User: A proline sits within a helix, just before a glycine-containing loop, at a site on the HigA-family addiction module antidote protein from Eggerthellaceae. How does this antibody Fv meet it?

Target: MILVSREPVHPGEFLREDYMPELGLTVATLAKRLGVSRQTVNDIVREKRGLSPEMCLRLGRLFGTTPQFWMNMQSKVDIWDSLALHEDEVMAIEPIEIAAIA

Starting design: VH: QVQLVQSGAEVKKPGASVKVSCKASGYTFTDHNLHWVRQAPGQGLEWMGYIVPKSGSAKYNEKFKGKATMTSDTSASTAYMELSSLRSDDTAVYYCARDNFDDGSFDYWGQGTTVTVSS VL: DIVMTQSPSTLSASVGDRVTITCKASQSIGDLLAWYQQKPGKAPKLLISDAGTLQSGVPSRFSGSGSGTEFTLTISSLQPDDFATYFCQQVLGEPLTFGQGTKLEIK

This is the structural model for those sequences.
Amino acid sequence: MILVSREPVHPGEFLREDYMPELGLTVATLAKRLGVSRQTVNDIVREKRGLSPEMCLRLGRLFGTTPQFWMNMQSKVDIWDSLALHEDEVMAIEPIEIAAIA
Amino acid sequence: QVQLVQSGAEVKKPGASVKVSCKASGYTFTDHNLHWVRQAPGQGLEWMGYIVPKSGSAKYNEKFKGKATMTSDTSASTAYMELSSLRSDDTAVYYCARDNFDDGSFDYWGQGTTVTVSS
Amino acid sequence: DIVMTQSPSTLSASVGDRVTITCKASQSIGDLLAWYQQKPGKAPKLLISDAGTLQSGVPSRFSGSGSGTEFTLTISSLQPDDFATYFCQQVLGEPLTFGQGTKLEIK
Repeated sequence: MILVSREPVHPGEFLREDYMPELGLTVATLAKRLGVSRQTVNDIVREKRGLSPEMCLRLGRLFGTTPQFWMNMQSKVDIWDSLALHEDEVMAIEPIEIAAIA
Repeated sequence: QVQLVQSGAEVKKPGASVKVSCKASGYTFTDHNLHWVRQAPGQGLEWMGYIVPKSGSAKYNEKFKGKATMTSDTSASTAYMELSSLRSDDTAVYYCARDNFDDGSFDYWGQGTTVTVSS
Repeated sequence: DIVMTQSPSTLSASVGDRVTITCKASQSIGDLLAWYQQKPGKAPKLLISDAGTLQSGVPSRFSGSGSGTEFTLTISSLQPDDFATYFCQQVLGEPLTFGQGTKLEIK
């Protein structure tokens, strides 16, 4: 069973609820710092737009994290959302028993 | 209806401390940082810093480090600012103000708390 | 620190006049500027955010313009309720800073 036990935290939620308040950032100032439009930041922090690999690079540079830190959070959301749409199809796949390949 | 209600006026002697409260209502307390702004008699507005209610951390204007301590109580939706080692030049009106998450303006203000320091 | 300089410091005008208050930033702040109105004994009230966005409930005779380093607040036809002190504030960088204020007085 590949069931995820709970909904992952969206990276937009993490920005809105943690990073931005702690650093005194608003949608306007974060957009200016990232070099993107306010609409882009607004859509991300309201969880209407996921993080692209380019945005993960920009966030990593700005905040001193790896880009993978942000991309891993986004990947968990993407898998969760895909499972919600395709659970029956995925669960219908029969697992193959794979012996060690060595 | 967003509202910030501050504690009443205080008269203190030099060397004392004072703790001003700012009770928020009409919005989710942890969704906004709360800023403190000072206005000495006949003077302009001076930003002192803010409290992050979600974590309890604060950030200070360098000028007020060591003078002001900002805290919050999320269960009471209340922010506090304590001023220590009061001097006569700490006499002022102190405002709390809520920031706007989108544009950074101070969209709602408390009514102000007058602190008078005199011997 | 970003210094905000208002002019004039005091402005005398009559009801019905068009008045303009200027705010200058010591470095570019884009459009990250707010205007406040303060009456004696009262807290400041937000009038304009983002240099030109009028806040809900603020009369349409108020307008803001500018970007970069120079900004104006305009009242197109002055009313008795508009006699107050006006402050600009930059919200780009910490420490957040206000202009020194412009007192608008009845002539």

Model: All structures and outcomes here are computed predictions, untested by experiment. Numbering is sequential along each chain.

Heavy-chain CDR-H1 and CDR-H2 gather around that proline, target P21, and its neighbors E22 and G24. CDR-H3 lies against target V27 and A28, while the light chain faces target K32 and R38.

User: What does heavy-chain N33Y do?

Model: Predicted binding is far weaker. In CDR-H1, the asparagine rests against target P21 and hydrogen-bonds to its backbone. Tyrosine may be too large for that position, although the variant has no reliable pose to confirm it.

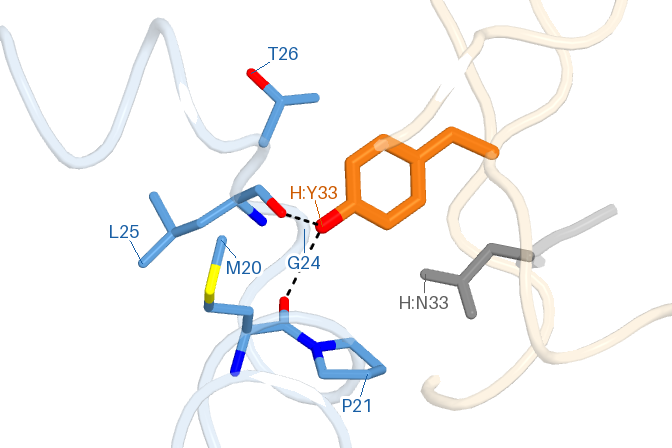
Heavy-chain N33Y, with the old side chain gray, the new one orange, and target residues including P21 and G24 blue. Only one of the repeated predictions is pictured each time, with dashes for its possible hydrogen bonds; the text counts only contacts that most of the models share.

User: And heavy-chain V52M, in CDR-H2?

Model: It underperforms in silico by a wide margin. Valine fits against target P21 and E22. The methionine variant cannot be placed with confidence, so a preference for a short, branched side chain over a long, flexible one is only an inference.

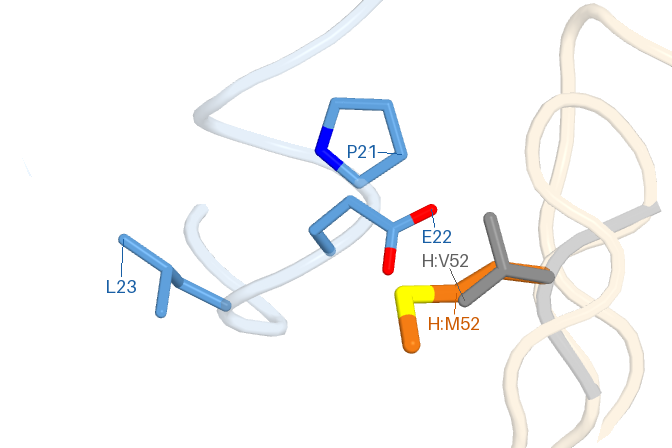
Heavy-chain V52M, laid onto the earlier design's pose beside target P21, E22 and L23.

User: What about heavy-chain S57K with light-chain L32H?

Model: The pair is computed to be strongly unfavorable. Heavy-chain S57, in CDR-H2, hydrogen-bonds to target E22, while light-chain L32, in CDR-L1, grazes target A28, T29, K32 and R38. Lysine might seem a natural partner for glutamate, but it is much longer than serine, and histidine makes the other position more polar. No dependable pose emerges, and either substitution could be responsible.

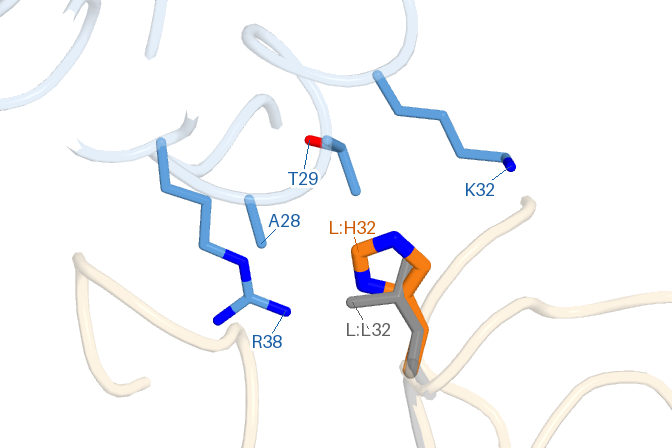
Light-chain L32H, laid onto the earlier design's pose near target A28, T29, K32 and R38.

User: How does heavy-chain F101L fare?

Model: It is predicted to bind much more weakly. This CDR-H3 phenylalanine nestles among target R16, M20, V27 and V45, and its backbone hydrogen-bonds to that of V27. Leucine is hydrophobic too, but probably cannot cover the same surface as the broad ring. Its placement is uncertain, and the starting sequence remains the working design.

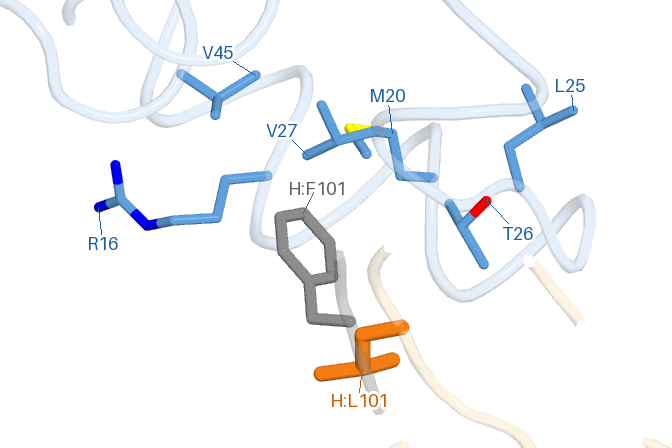
Heavy-chain F101L among target R16, M20, V27 and V45.

User: What happens with light-chain E94Y?

Model: The modelled interaction gets stronger, and this becomes the working design. The CDR-L3 glutamate only brushes target L23 and G24, whereas tyrosine lies against G24 and hydrogen-bonds to its backbone. Glycine has no side chain, which plausibly lets the ring approach. Heavy-chain Y50 also gains a hydrogen bond to the backbone of target E22.

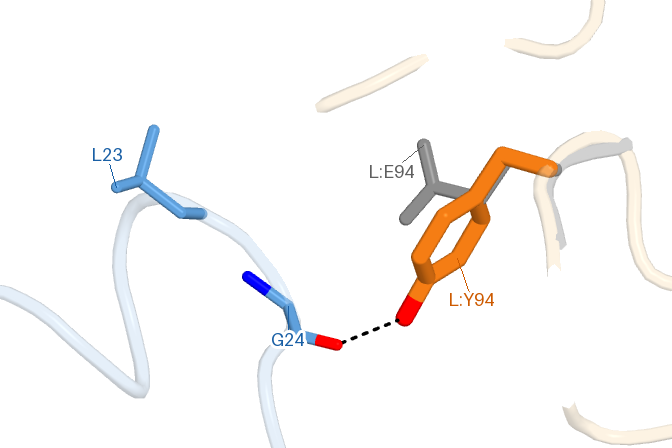
Light-chain E94Y beside target L23 and G24.

User: And light-chain G30S/G52K?

Model: This variant outperforms the working design in silico, so both substitutions carry forward. Neither glycine makes a consistent target contact. The new serine in CDR-L1 leans on target K32, while the lysine in CDR-L2 finds no steady partner. That points toward the serine, though the pair does not separate their effects.

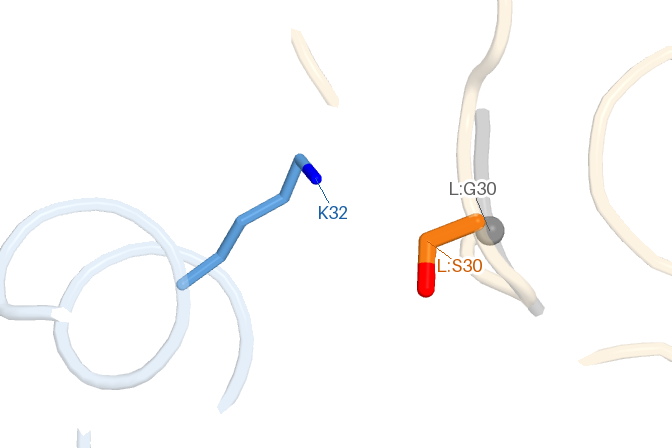
Light-chain G30S next to target K32.

User: What does light-chain L92D do in CDR-L3?

Model: Predicted binding is stronger, and the substitution is kept. Leucine simply rests against target K32. Aspartate preserves that contact, forms salt bridges with target K32 and R33, and hydrogen-bonds to R33 through its own backbone. Light-chain S30 gains a hydrogen bond to target K32 as well. A negative charge appears to suit this basic patch.

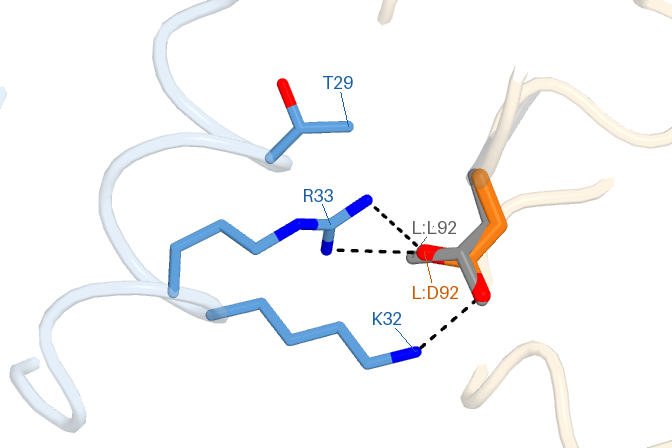
Light-chain L92D with target T29, K32 and R33.

User: How about heavy-chain D102M?

Model: Predicted binding is essentially unchanged, so aspartate stays. Both residues link the CDR-H3 backbone to that of target A28, a hydrogen bond that needs no side-chain atoms. Methionine adds contact with target V27 and N42, but the contacts do not explain why this brings no benefit.

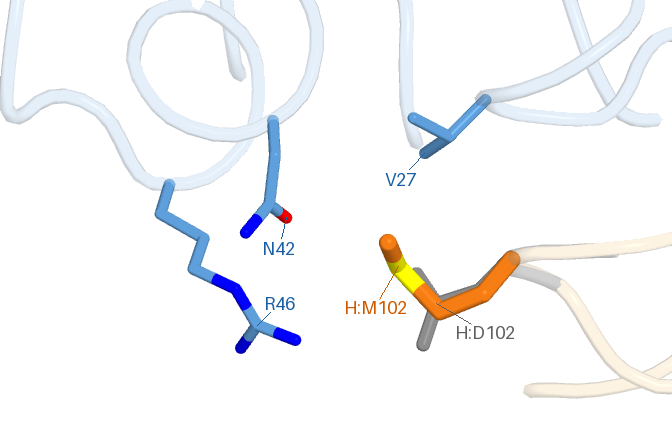
Heavy-chain D102M near target V27, N42 and R46.

User: What does heavy-chain N33Y do in the current working design?

Model: The modelled interaction gets far weaker. Tyrosine still touches target P21, but trades asparagine's hydrogen bond to the P21 backbone for one to the backbone of target L25. Meanwhile, heavy-chain Y50 loses its hydrogen bond to target E22, and heavy-chain V52 loses its contact with that residue. The larger ring seems to unsettle its neighbors, and asparagine is retained.

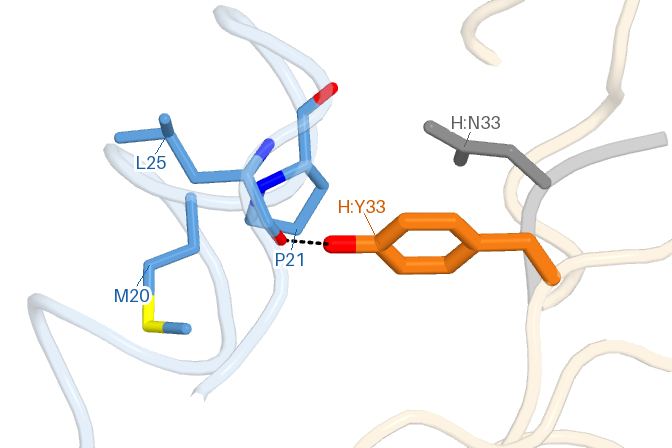
Heavy-chain N33Y with target M20, P21 and L25.

User: What about heavy-chain V52Y/S57N/G104S?

Model: The combination is computed to be unfavorable and is set aside. In CDR-H2, tyrosine keeps valine's contacts with target P21 and E22 and adds a hydrogen bond to the target E17 backbone. Asparagine preserves serine's bond to E22 and also presses against it. In CDR-H3, serine hydrogen-bonds to target T26, which glycine hardly reaches, and heavy-chain F101 gains contact with target V45.

These added contacts do not explain the decline. Strain or the cost of stripping water from polar groups might outweigh them.

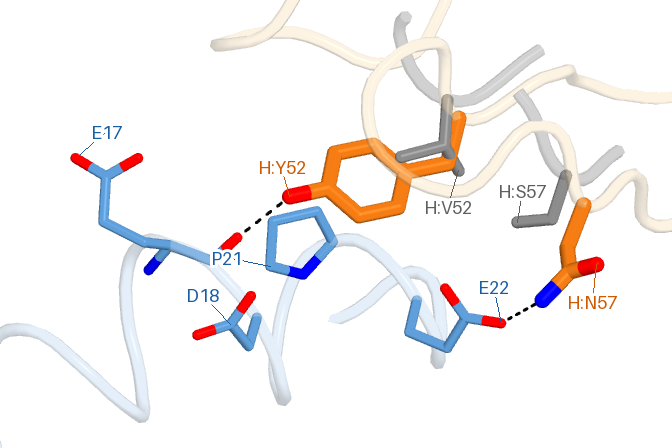
Heavy-chain V52Y/S57N beside target E17, D18, P21 and E22.

User: And heavy-chain D102I with light-chain L32W?

Model: This variant is predicted to bind far more weakly. In the working design, both positions meet target A28, the aspartate through a backbone hydrogen bond and the leucine through packing. The variant yields no trustworthy pose. Bulky tryptophan could crowd the interface, or branched isoleucine could disturb the CDR-H3 backbone, but neither effect is isolated.

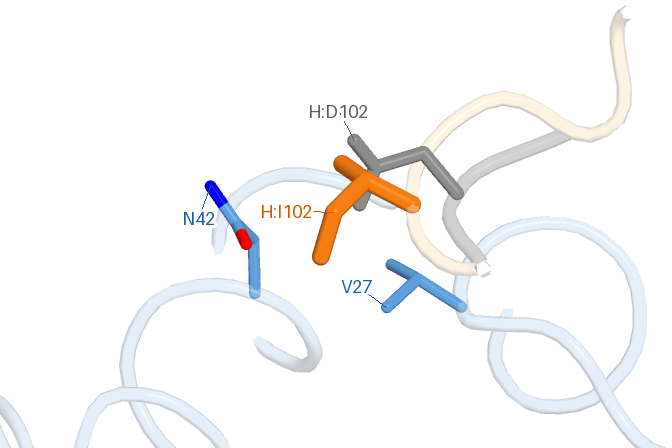
Heavy-chain D102I near target V27 and N42.

User: What comes of light-chain D92Q?

Model: It underperforms in silico, so aspartate remains. Glutamine hydrogen-bonds to target K32, but gives up the packing there, the salt bridges with target K32 and R33, and the backbone bond to R33. With both leucine and glutamine falling behind aspartate, charge probably matters here beyond polarity alone.

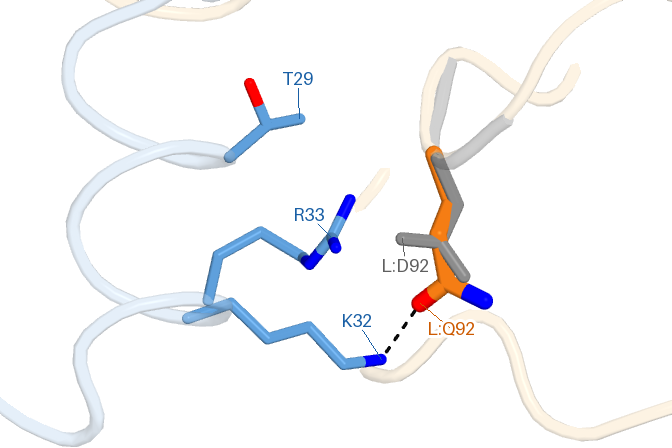
Light-chain D92Q with target T29, K32 and R33.

User: How does heavy-chain Y50W/S55Y fare with light-chain D50E?

Model: Predicted binding is weaker, and the working design stands. In CDR-H2, tryptophan lies against target L23 and G24 but lacks tyrosine's hydrogen bonds to the target E22 and G24 backbones. Heavy-chain Y55 touches target D18 and E22, losing serine's hydrogen bond to E22. In CDR-L2, glutamate keeps the salt bridge with target R38. The lost hydrogen bonds are a plausible cause, even though heavy-chain D102 gains a backbone bond with target V27.

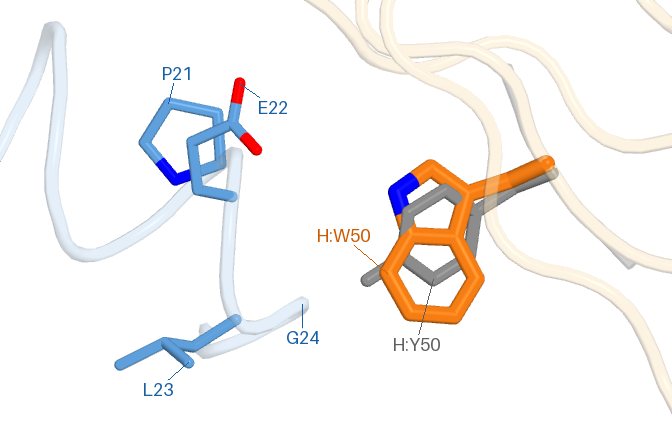
Heavy-chain Y50W beside target P21, E22, L23 and G24.

User: What about heavy-chain D99R with light-chain S30D/Y94L?

Model: The variant is predicted to bind more tightly, and all three substitutions carry forward. Heavy-chain D99, in CDR-H3, has no stable target contact, whereas the longer arginine hydrogen-bonds to the target G24 backbone. Light-chain Y94L gives up its own bond and packing at G24, leaving leucine just skimming target L23. Light-chain S30D stays against target K32 and replaces a hydrogen bond with a salt bridge.

Arginine may take over tyrosine's role while aspartate improves the charge match, but the gain belongs to the set.

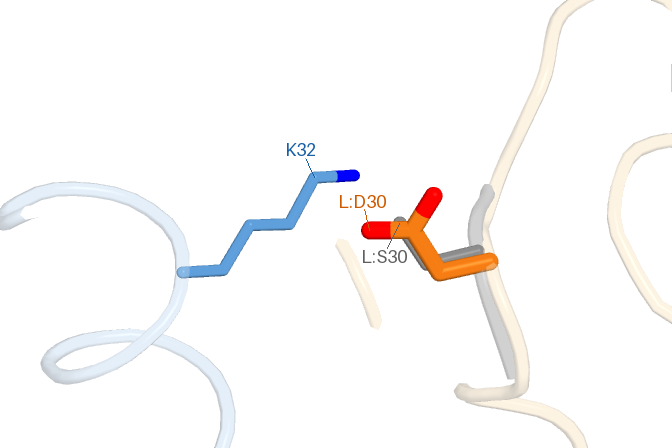
Light-chain S30D next to target K32.

User: And heavy-chain A58T?

Model: It performs about the same in silico and is not kept. Neither alanine nor threonine at this CDR-H2 position makes lasting contact with the target, which fits the neutral result.

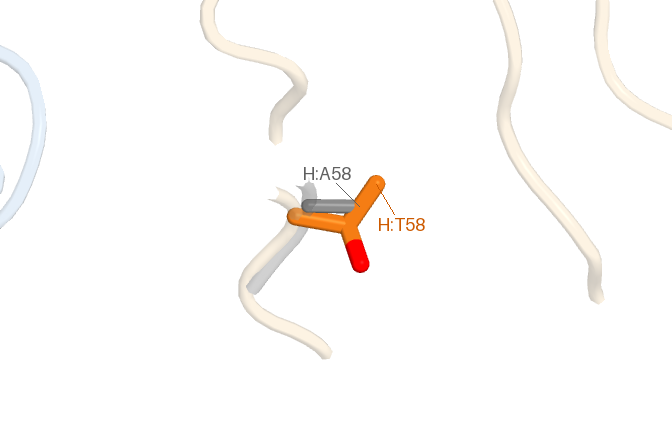
Heavy-chain A58T, with no target residue close enough to be drawn.

User: Which design ranks highest overall?

Model: The one that differs from the start by heavy-chain D99R and light-chain G30D/G52K/L92D/E94L. Its predicted binding is far stronger than the starting design's, and its interface is modelled with confidence.

Sequence: VH: QVQLVQSGAEVKKPGASVKVSCKASGYTFTDHNLHWVRQAPGQGLEWMGYIVPKSGSAKYNEKFKGKATMTSDTSASTAYMELSSLRSDDTAVYYCARRNFDDGSFDYWGQGTTVTVSS VL: DIVMTQSPSTLSASVGDRVTITCKASQSIDDLLAWYQQKPGKAPKLLISDAKTLQSGVPSRFSGSGSGTEFTLTISSLQPDDFATYFCQQVDGLPLTFGQGTKLEIK

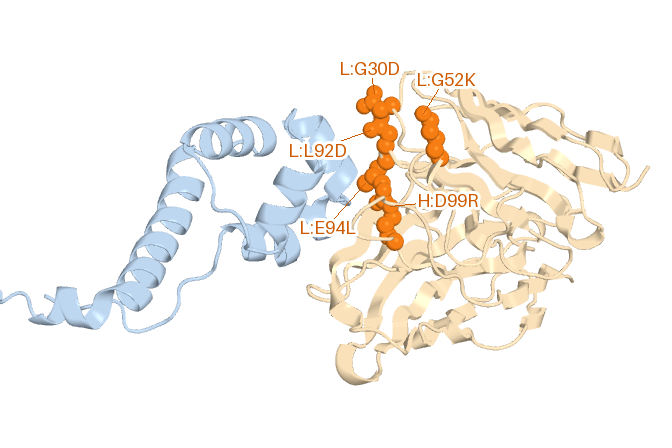
The whole final complex, with the target pale blue, the binder pale orange, and side chains that differ from the start as orange spheres.

User: So what does this target want from a binder?

Model: The predictions favor acidic residues facing its basic side. Light-chain D30 and D92 pair with target K32, light-chain D31 and D50 with target R38, and heavy-chain D102 with target R46. The case for charge is clearest at light-chain position 92, although its bridge to target R33 is absent from the final model. Heavy-chain position 102 tolerates methionine, which preserves the backbone bond.

Around target P21 and E22, the models prefer compact side chains: heavy-chain V52 for packing, and heavy-chain N33, S55 and S57 for hydrogen bonds. Nearby, heavy-chain K54 pairs with target E17. The backbone at target G24 suits donors such as heavy-chain Y50 and R99, while the patch at target M20 and V27 favors the aromatic heavy-chain F101.

The predictions argue against replacing that ring with leucine, enlarging the residues around target P21, or neutralizing light-chain D92. Both variants that alter light-chain L32 also fare very poorly, though each carries a second substitution. Extra contacts alone do not guarantee stronger predicted binding.